# Substitutions in a minibinder against ribosome recycling factor

The target was ribosome recycling factor from Buchnera aphidicola, a protein that helps dismantle ribosomes after translation ends. The site was a helical surface on which lysines and arginines alternated with glutamates and hydrophobic side chains.

Target sequence: MIKNIEIEAEKKMKNCIENFSQSINKLRMNRASPDLLKDIFINYYGKKMTLGSISNIVVEDSRTLRINTFDSNINTEVEKVIMNSNLGLNPISIGKTIKVPIPSLTEERRLSIIKILQKMAEKSKISVRIIRRHTNEIIKNLYKEKKISQNEEKKLQNSIQLLTNVYIKNIDSKMKIKIRELQEF

Starting binder, 68 residues: SKEEEIIEALEEAIEVINKLMETGDPEKKDELLTKLYGLKKQIEALTDGEADEDEKKVLELAEDYMNQ

Predicted starting complex, target first:
């Protein structure tokens, strides 16, 4: 019973940090990576396909991607979709190859991304603290129902507080690492 | 209990905010914003002007999304 309460609370807190990690990985760092473009959908002869499935996307240098489609007849459509993707990219066709210059982050844009990251971290920390509140209410009800002793209630509450502290620190650590990455651009 | 009602409202508000972050559909977004407004009012009523730090932060997040 006591072990199940801690296991379920930690499972929920792990989901919070996993969701936070996924959210911060979606924040665009304007660095050349195939991940910027590979999931963009292209209309390939009436079929909706990802760019990564119909092309070879290569990092030419830190600020340039090179796209070699398996069928150069679609290169115009690929350029159009990339331009309309709201990533601020201006692809250039050179022969049968598409080059995508990646603009550097301005200081203003970097600060804007950091603000968004900080809000995401705060939301995730709030979610962890709400899980603690919910778990503590469950523990309190078990004590009222005489299913656990007062000592067991205090021990569980202390364990849940320690878990909360660990996951709050983990969210802060992930945020600080991402901020450092943004500052290196 | 009142605490349980507050917790459920806070949990639902965070879930709605998460869905707002993921959706681009204007009709779904309007539906979610309407729900978030209702949850904000529910939390305000349950806390009766004595919201704690976490409750205030959830209300602030909700207001930020409704003002976008």
């Amino acid at each position: 019973m006591i072990k199940n309460i801690e296991i379920e609370a930690e499972k929920k807190m792990k989901n919070c940090i996993e969701n936070f990690s996924q959210s911060i990985n979606k924040l665009r760092m304007n660095r050349a990576s195939p991940d910027l473009l590979k999931d963009i959908f292209i209309n390939y002869y009436g079929k909706k396909m990802t760019l990564g499935s119909i092309s070879n996307i290569v990092v030419e240098d830190s600020r340039t991607l090179r796209i070699n489609t398996f069928d150069s007849n679609i290169n115009t459509e690929v350029e159009k979709v990339i331009m309309n993707s709201n990533l601020g990219l201006n692809p250039i066709s050179i022969g049968k190859t598409i080059k995508v210059p990646i603009p550097s982050l301005t200081e203003e844009r970097r600060l804007s991304i950091i603000k968004i990251l900080q809000k995401m971290a705060e939301k995730s920390k709030i979610s962890v603290r709400i899980i603690r509140r919910h778990t503590n209410e469950i523990i309190k009800n078990l004590y009222k129902e005489k299913k656990i002793s007062q000592n067991e209630e205090k021990k569980l509450q202390n364990s849940i507080q320690l878990l909360t502290n660990v996951y709050i620190k983990n969210i802060d650590s992930k945020m600080k690492i991402k901020i450092r990455e943004l500052q290196e651009f | 209990s009142k605490e349980e009602e507050i917790i459920e409202a806070l949990e639902e508000a965070i879930e709605v905010i998460n869905k707002l972050m993921e959706t681009g559909d204007p009709e779904k977004k309007d539906e979610l914003l309407t729900k978030l407004y209702g949850l904000k009012k529910q939390i305000e009523a349950l806390t009766d002007g004595e919201a704690d730090e976490d409750e205030k932060k959830v209300l602030e997040l909700a207001e930020d999304y409704m003002n976008q």

The binder faced the site with helix 1, helix 3 and a loop. Each design was made from the baseline, the best binder up to that point, and compared with it. All structures and binding effects described here were computed, and none was measured.

## 1. p.Asp64Glu

Binder Asp64, in helix 3, only grazed target Lys119. With glutamate in its place, predicted binding was essentially unchanged, and the baseline was kept. The longer side chain formed a salt bridge with Lys119, but pairing these charges may have gained little over leaving them in water.

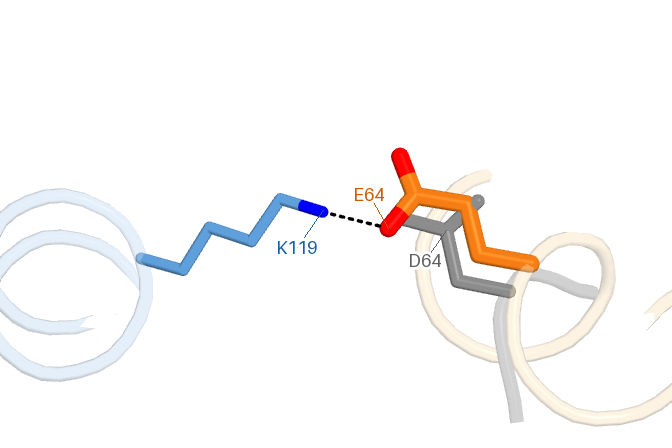
Binder p.Asp64Glu beside target Lys119, with the old side chain gray, the new one orange and target residues blue. Here and below, any dashes link polar atoms that lie close in one sampled model; only those that persist from model to model count as bonds in the text.

## 2. p.Glu3Met

In helix 1, binder Glu3 formed a salt bridge with target Arg133 and lay against the like-charged target Glu137. The methionine design was predicted to bind far worse and was dropped. It could not be placed reliably on the target, suggesting that attraction to Arg133 outweighed any repulsion from Glu137.

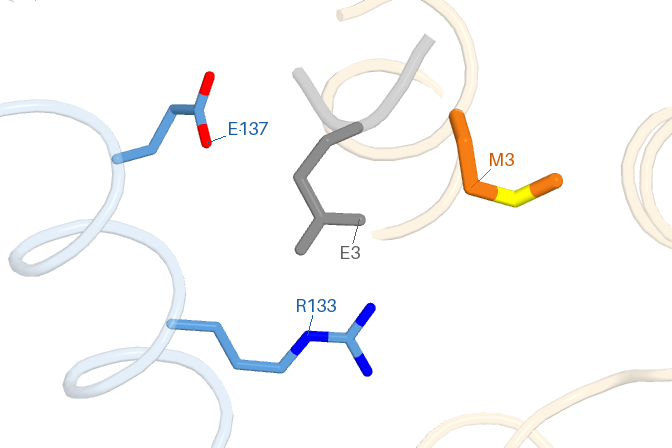
Binder p.Glu3Met overlaid on the baseline pose, with target Arg133 and Glu137.

## 3. p.Asp54Ala

Binder Asp54, in helix 3, rested against target Arg129 and paired with its charge. Alanine came out behind in the prediction, so aspartate stayed. The binder adopted another pose, with Ala54 against target Tyr44 and Lys47. The lost salt bridge had probably helped set its orientation.

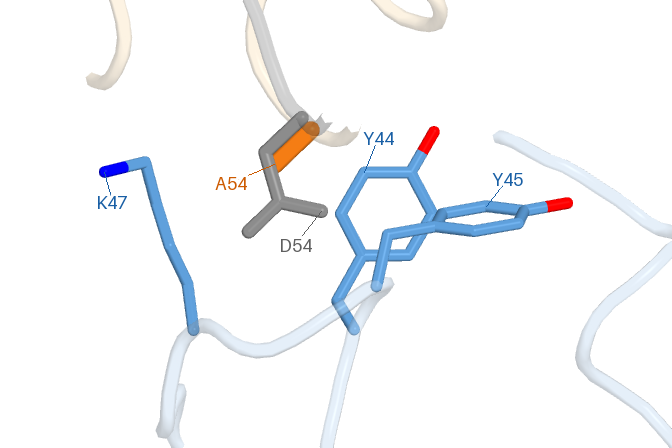
Binder p.Asp54Ala with target Tyr44, Tyr45 and Lys47.

## 4. p.Asp54Tyr

The same binder aspartate, partner of target Arg129, was next exchanged for tyrosine. Predicted binding was greatly reduced, and the substitution was discarded. No dependable pose emerged. Tyrosine removed the negative charge, and its ring may also have crowded the target helix.

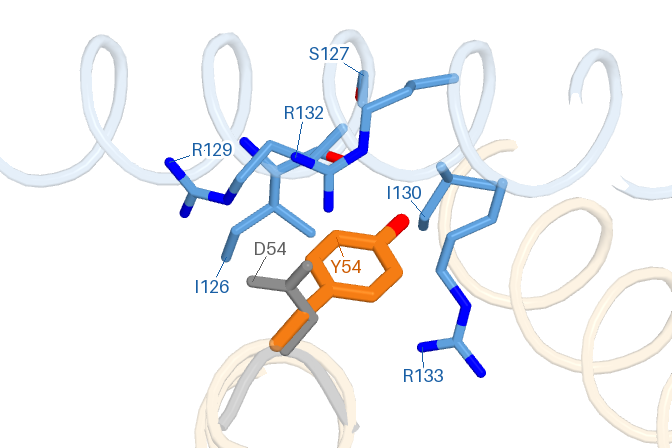
Binder p.Asp54Tyr overlaid on the baseline pose, with target residues including Ile126, Arg129 and Arg133.

## 5. p.Lys57Tyr

Binder Lys57, in helix 3, lay across target Glu122 and Ile126, forming a salt bridge with the former while sitting near the positive target Arg129. With tyrosine, the modelled interface deteriorated, and the baseline stood.

The ring still touched Glu122 and Ile126, without the salt bridge, and target Lys123 exchanged its contact with binder Met21 for one with binder Ile14. The lost charge, the shifted packing or both could have been responsible.

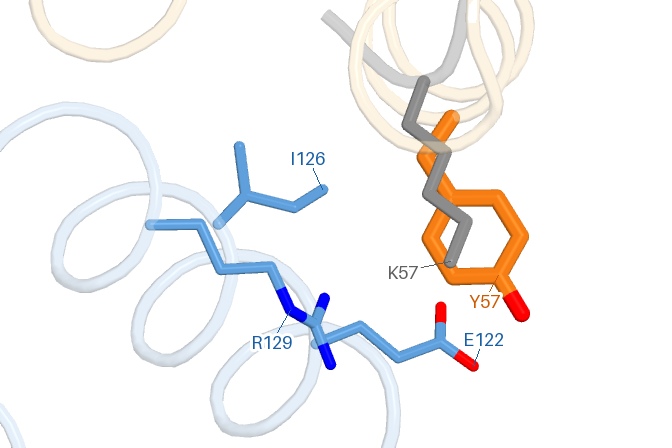
Binder p.Lys57Tyr with target Glu122, Ile126 and Arg129.

## 6. p.Asp52Glu

From the loop, binder Asp52 made a salt bridge to target Arg133. The glutamate design was predicted to bind worse and was set aside. Glu52 hardly met Arg133, although binder Asn18 gained packing against target Lys123. Since the charge was conserved, the extra methylene probably put the carboxylate out of position.

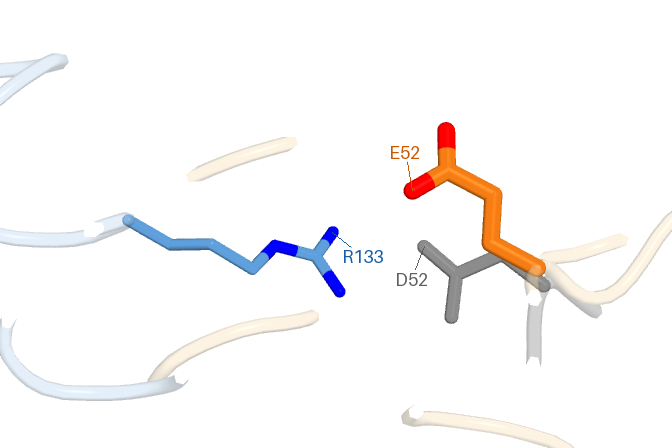
Binder p.Asp52Glu with target Arg133.

## 7. p.Leu61Phe

Binder Leu61, in helix 3, leaned on target Lys123. With phenylalanine, the modelled interface improved, and this design became the baseline.

Phe61 contacted both Glu122 and Lys123 of the target. Binder Asp54 also gained contact with target Ile126, while binder Met21 lost touch with Lys123. Charged side chains have nonpolar stems, and the broad ring plausibly covered these more fully than leucine had.

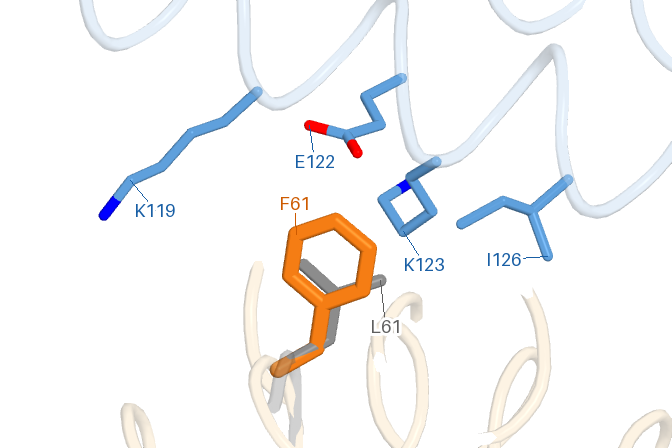
Binder p.Leu61Phe with target Lys119, Glu122, Lys123 and Ile126.

## 8. p.Ile7Lys

In helix 1, binder Ile7 nestled against target Arg133 and His134. Lysine came out far behind in the prediction and was not retained. The binder's placement became uncertain, probably because a positive charge had replaced hydrophobic packing right beside an arginine.

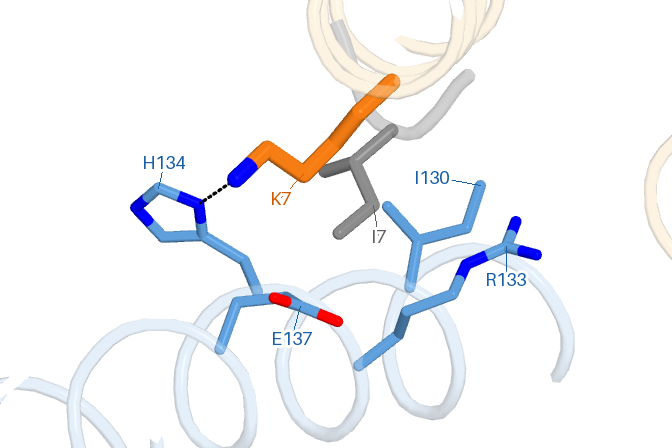
Binder p.Ile7Lys with target Ile130, Arg133, His134 and Glu137.

## 9. p.Glu55Leu

Binder Glu55, in helix 3, was another salt-bridge partner of target Arg133. Leucine sharply reduced predicted binding, leaving the baseline in place. Leu55 found no lasting partner on the target, and binder Asp54 lost contact with target Ile126. This position seemed to need a charge to engage the site.

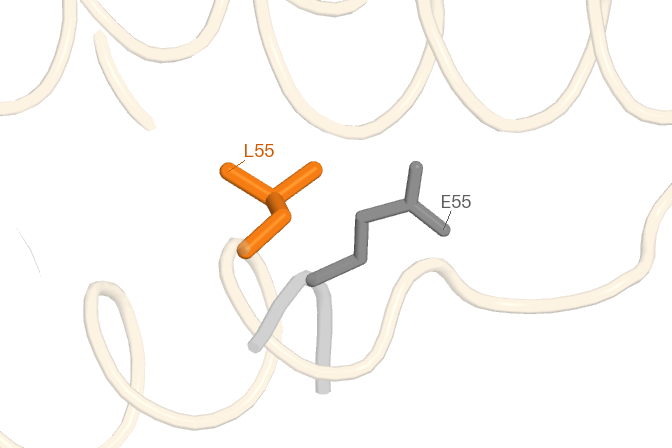
Binder p.Glu55Leu, with no target residue near enough to be drawn.

## 10. p.Glu3Lys

Binder Glu3 still touched target Arg133 and Glu137, with a salt bridge to the arginine. Reversing its charge reduced predicted binding, so glutamate was kept. Lys3 lost those contacts and sat near the like-charged target Lys140. As with methionine, losing the bridge was the likely cost, though the contacts did not explain why the penalty was smaller here.

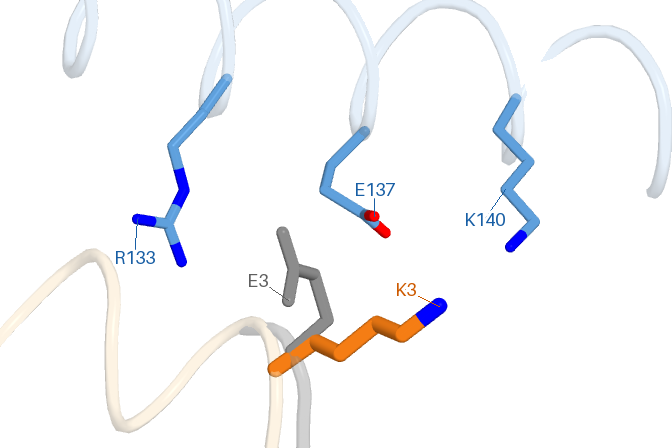
Binder p.Glu3Lys with target Arg133, Glu137 and Lys140.

## 11. p.Ile17Val

Binder Ile17, in helix 1, lay against target Lys123. The valine design was predicted to bind far worse and was abandoned.

Val17 scarcely reached Lys123, which instead met binder Asn18 and Met21, and binder Ser1 gained a hydrogen bond to target Glu137. Meanwhile, binder Met21 and Asp54 lost their contacts with target Met120 and Ile126, respectively. Removing one carbon apparently disturbed packing well beyond this position.

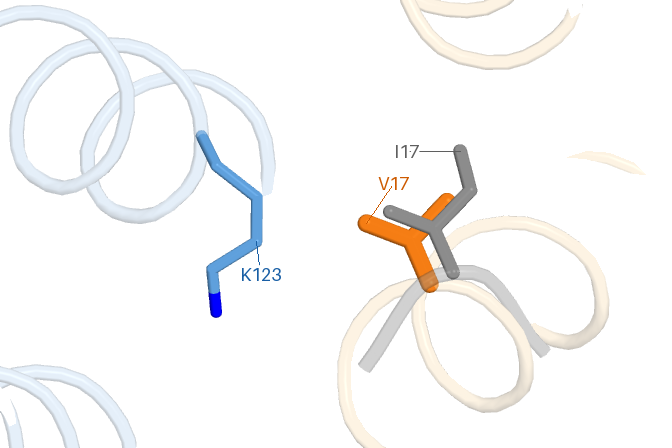
Binder p.Ile17Val with target Lys123.

## 12. p.Ile17Gln

Binder Ile17, the neighbour of target Lys123, was then replaced with glutamine. Predicted binding stayed about level, and the baseline remained. Gln17 preserved the contact, and binder Tyr65 gained a hydrogen bond to Lys123. Taken with the valine result, this suggested that reach mattered more here than strict hydrophobicity.

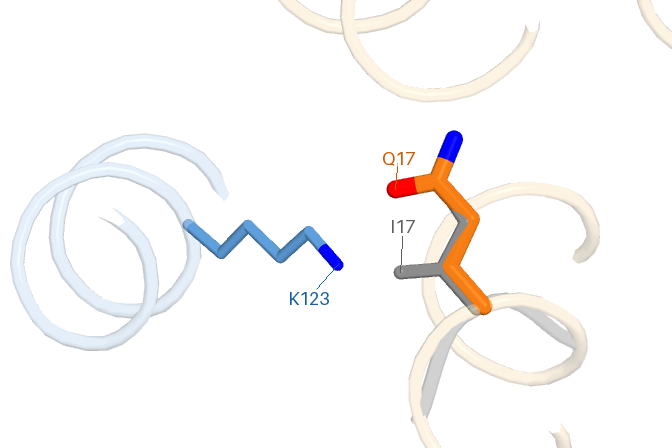
Binder p.Ile17Gln with target Lys123.

## 13. p.Val58Ile

In helix 3, binder Val58 made only glancing contact with target Ile126. Isoleucine came out behind in the prediction and was not carried forward. Ile58 did settle against Ile126, so the contacts alone did not explain the result.

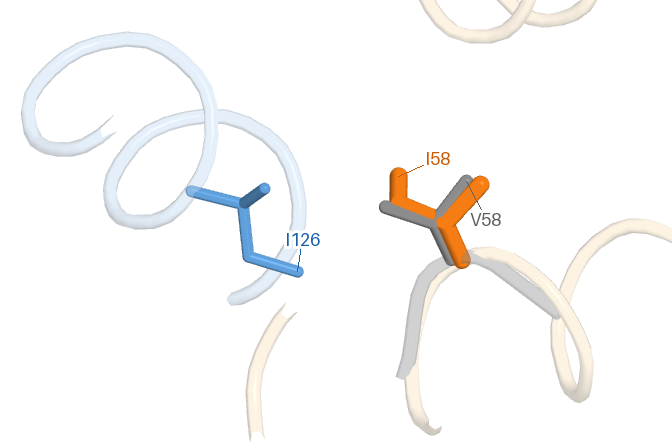
Binder p.Val58Ile with target Ile126.

## 14. p.Ile17Leu

Binder Ile17, still resting on target Lys123, was exchanged for its isomer leucine. This design was predicted to bind better and became the baseline, carrying Phe61 with it.

Leu17 kept the Lys123 contact, binder Val58 now sat against target Ile126, and binder Lys57 lost its salt bridge to target Glu122. Leucine branches farther from the backbone and generally suits helices better, which may have let the binder seat more comfortably.

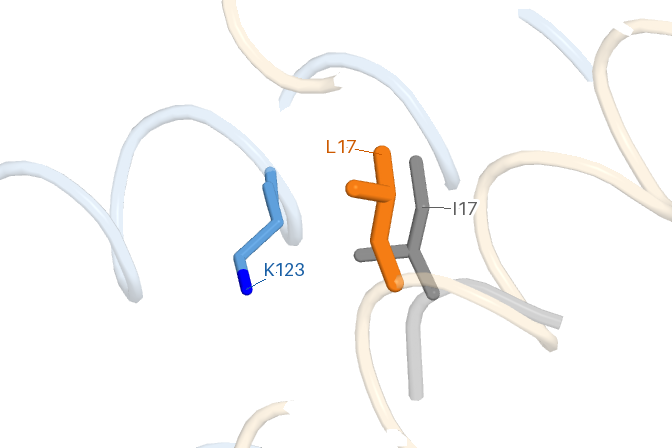
Binder p.Ile17Leu with target Lys123.

## 15. p.Glu50Asn

Binder Glu50, in the loop, had no persistent contact with the target. With asparagine, predicted binding was about the same, and the substitution was not adopted. Asn50 was equally unengaged, so the charge here probably mattered little.

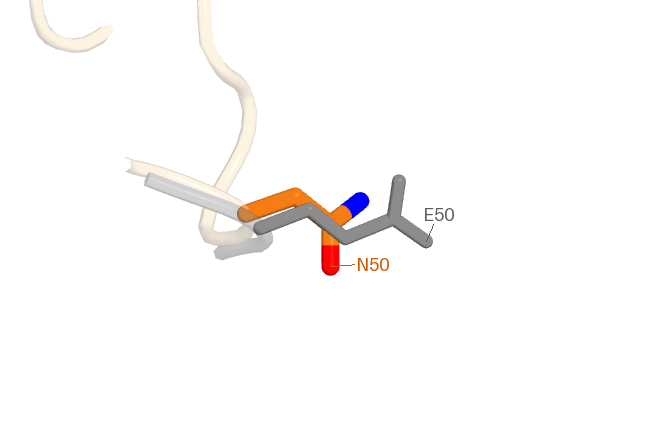
Binder p.Glu50Asn, with no target residue near enough to be drawn.

## 16. p.Asp54Tyr

In this baseline, binder Asp54 touched target Ile126 and Arg129, formed a salt bridge with the latter and lay near the like-charged target Glu122. With tyrosine, the modelled interface deteriorated severely, and aspartate was retained. The binder shifted to a pose with Tyr54 against target Tyr44, Lys47 and Met49, again suggesting that the aspartate anchored it at the helical site.

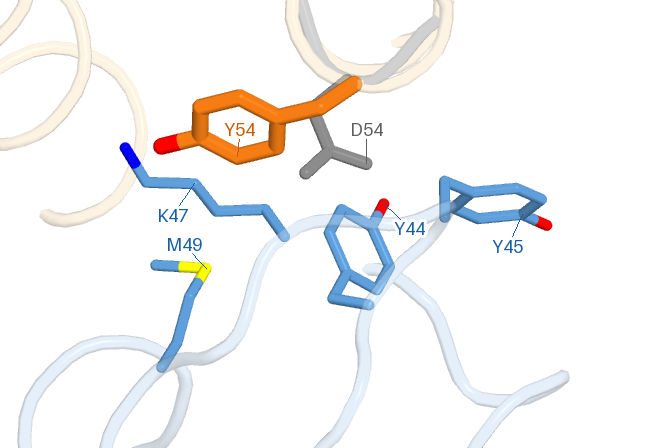
Binder p.Asp54Tyr with target Tyr44, Tyr45, Lys47 and Met49.

## The final design and what the target favored

The best binder was design 14, p.Ile17Leu + p.Leu61Phe, which was predicted to bind far better than the starting design and had a confidently modelled interface.

Final sequence: SKEEEIIEALEEAIEVLNKLMETGDPEKKDELLTKLYGLKKQIEALTDGEADEDEKKVLEFAEDYMNQ

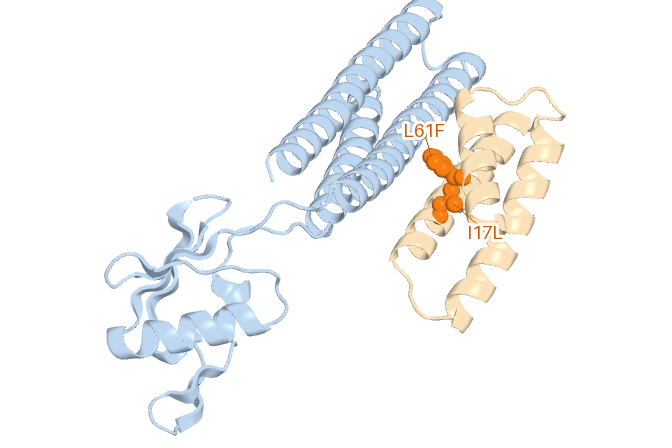
The final complex, with the target pale blue, the binder pale orange and the binder's Leu17 and Phe61 side chains as orange spheres.

The predictions favored acidic binder residues facing the target's arginines: Glu3, Asp52 and Glu55 around Arg133, and Asp54 at Arg129. Every replacement tried at these positions reduced predicted binding, even glutamate for Asp52. Salt bridges elsewhere seemed less valuable, since gaining one at binder position 64 changed little and the best design lacked the one at position 57.

The predictions also favored well-fitted packing: binder Phe61 across target Lys119, Glu122 and Lys123, Leu17 against target Lys123, and Ile7 against target Arg133 and His134. Binder Lys57 and Val58 covered target Ile126. Binder Leu10 and Glu11 met target Ile130, and binder Met21 met target Met120, but these positions were never varied.

The changes to avoid in the binder, according to the predictions, were removing or lengthening the arginine-facing acids, placing lysine at position 7 or tyrosine at 57, shortening residue 17 to valine, and enlarging Val58 to isoleucine.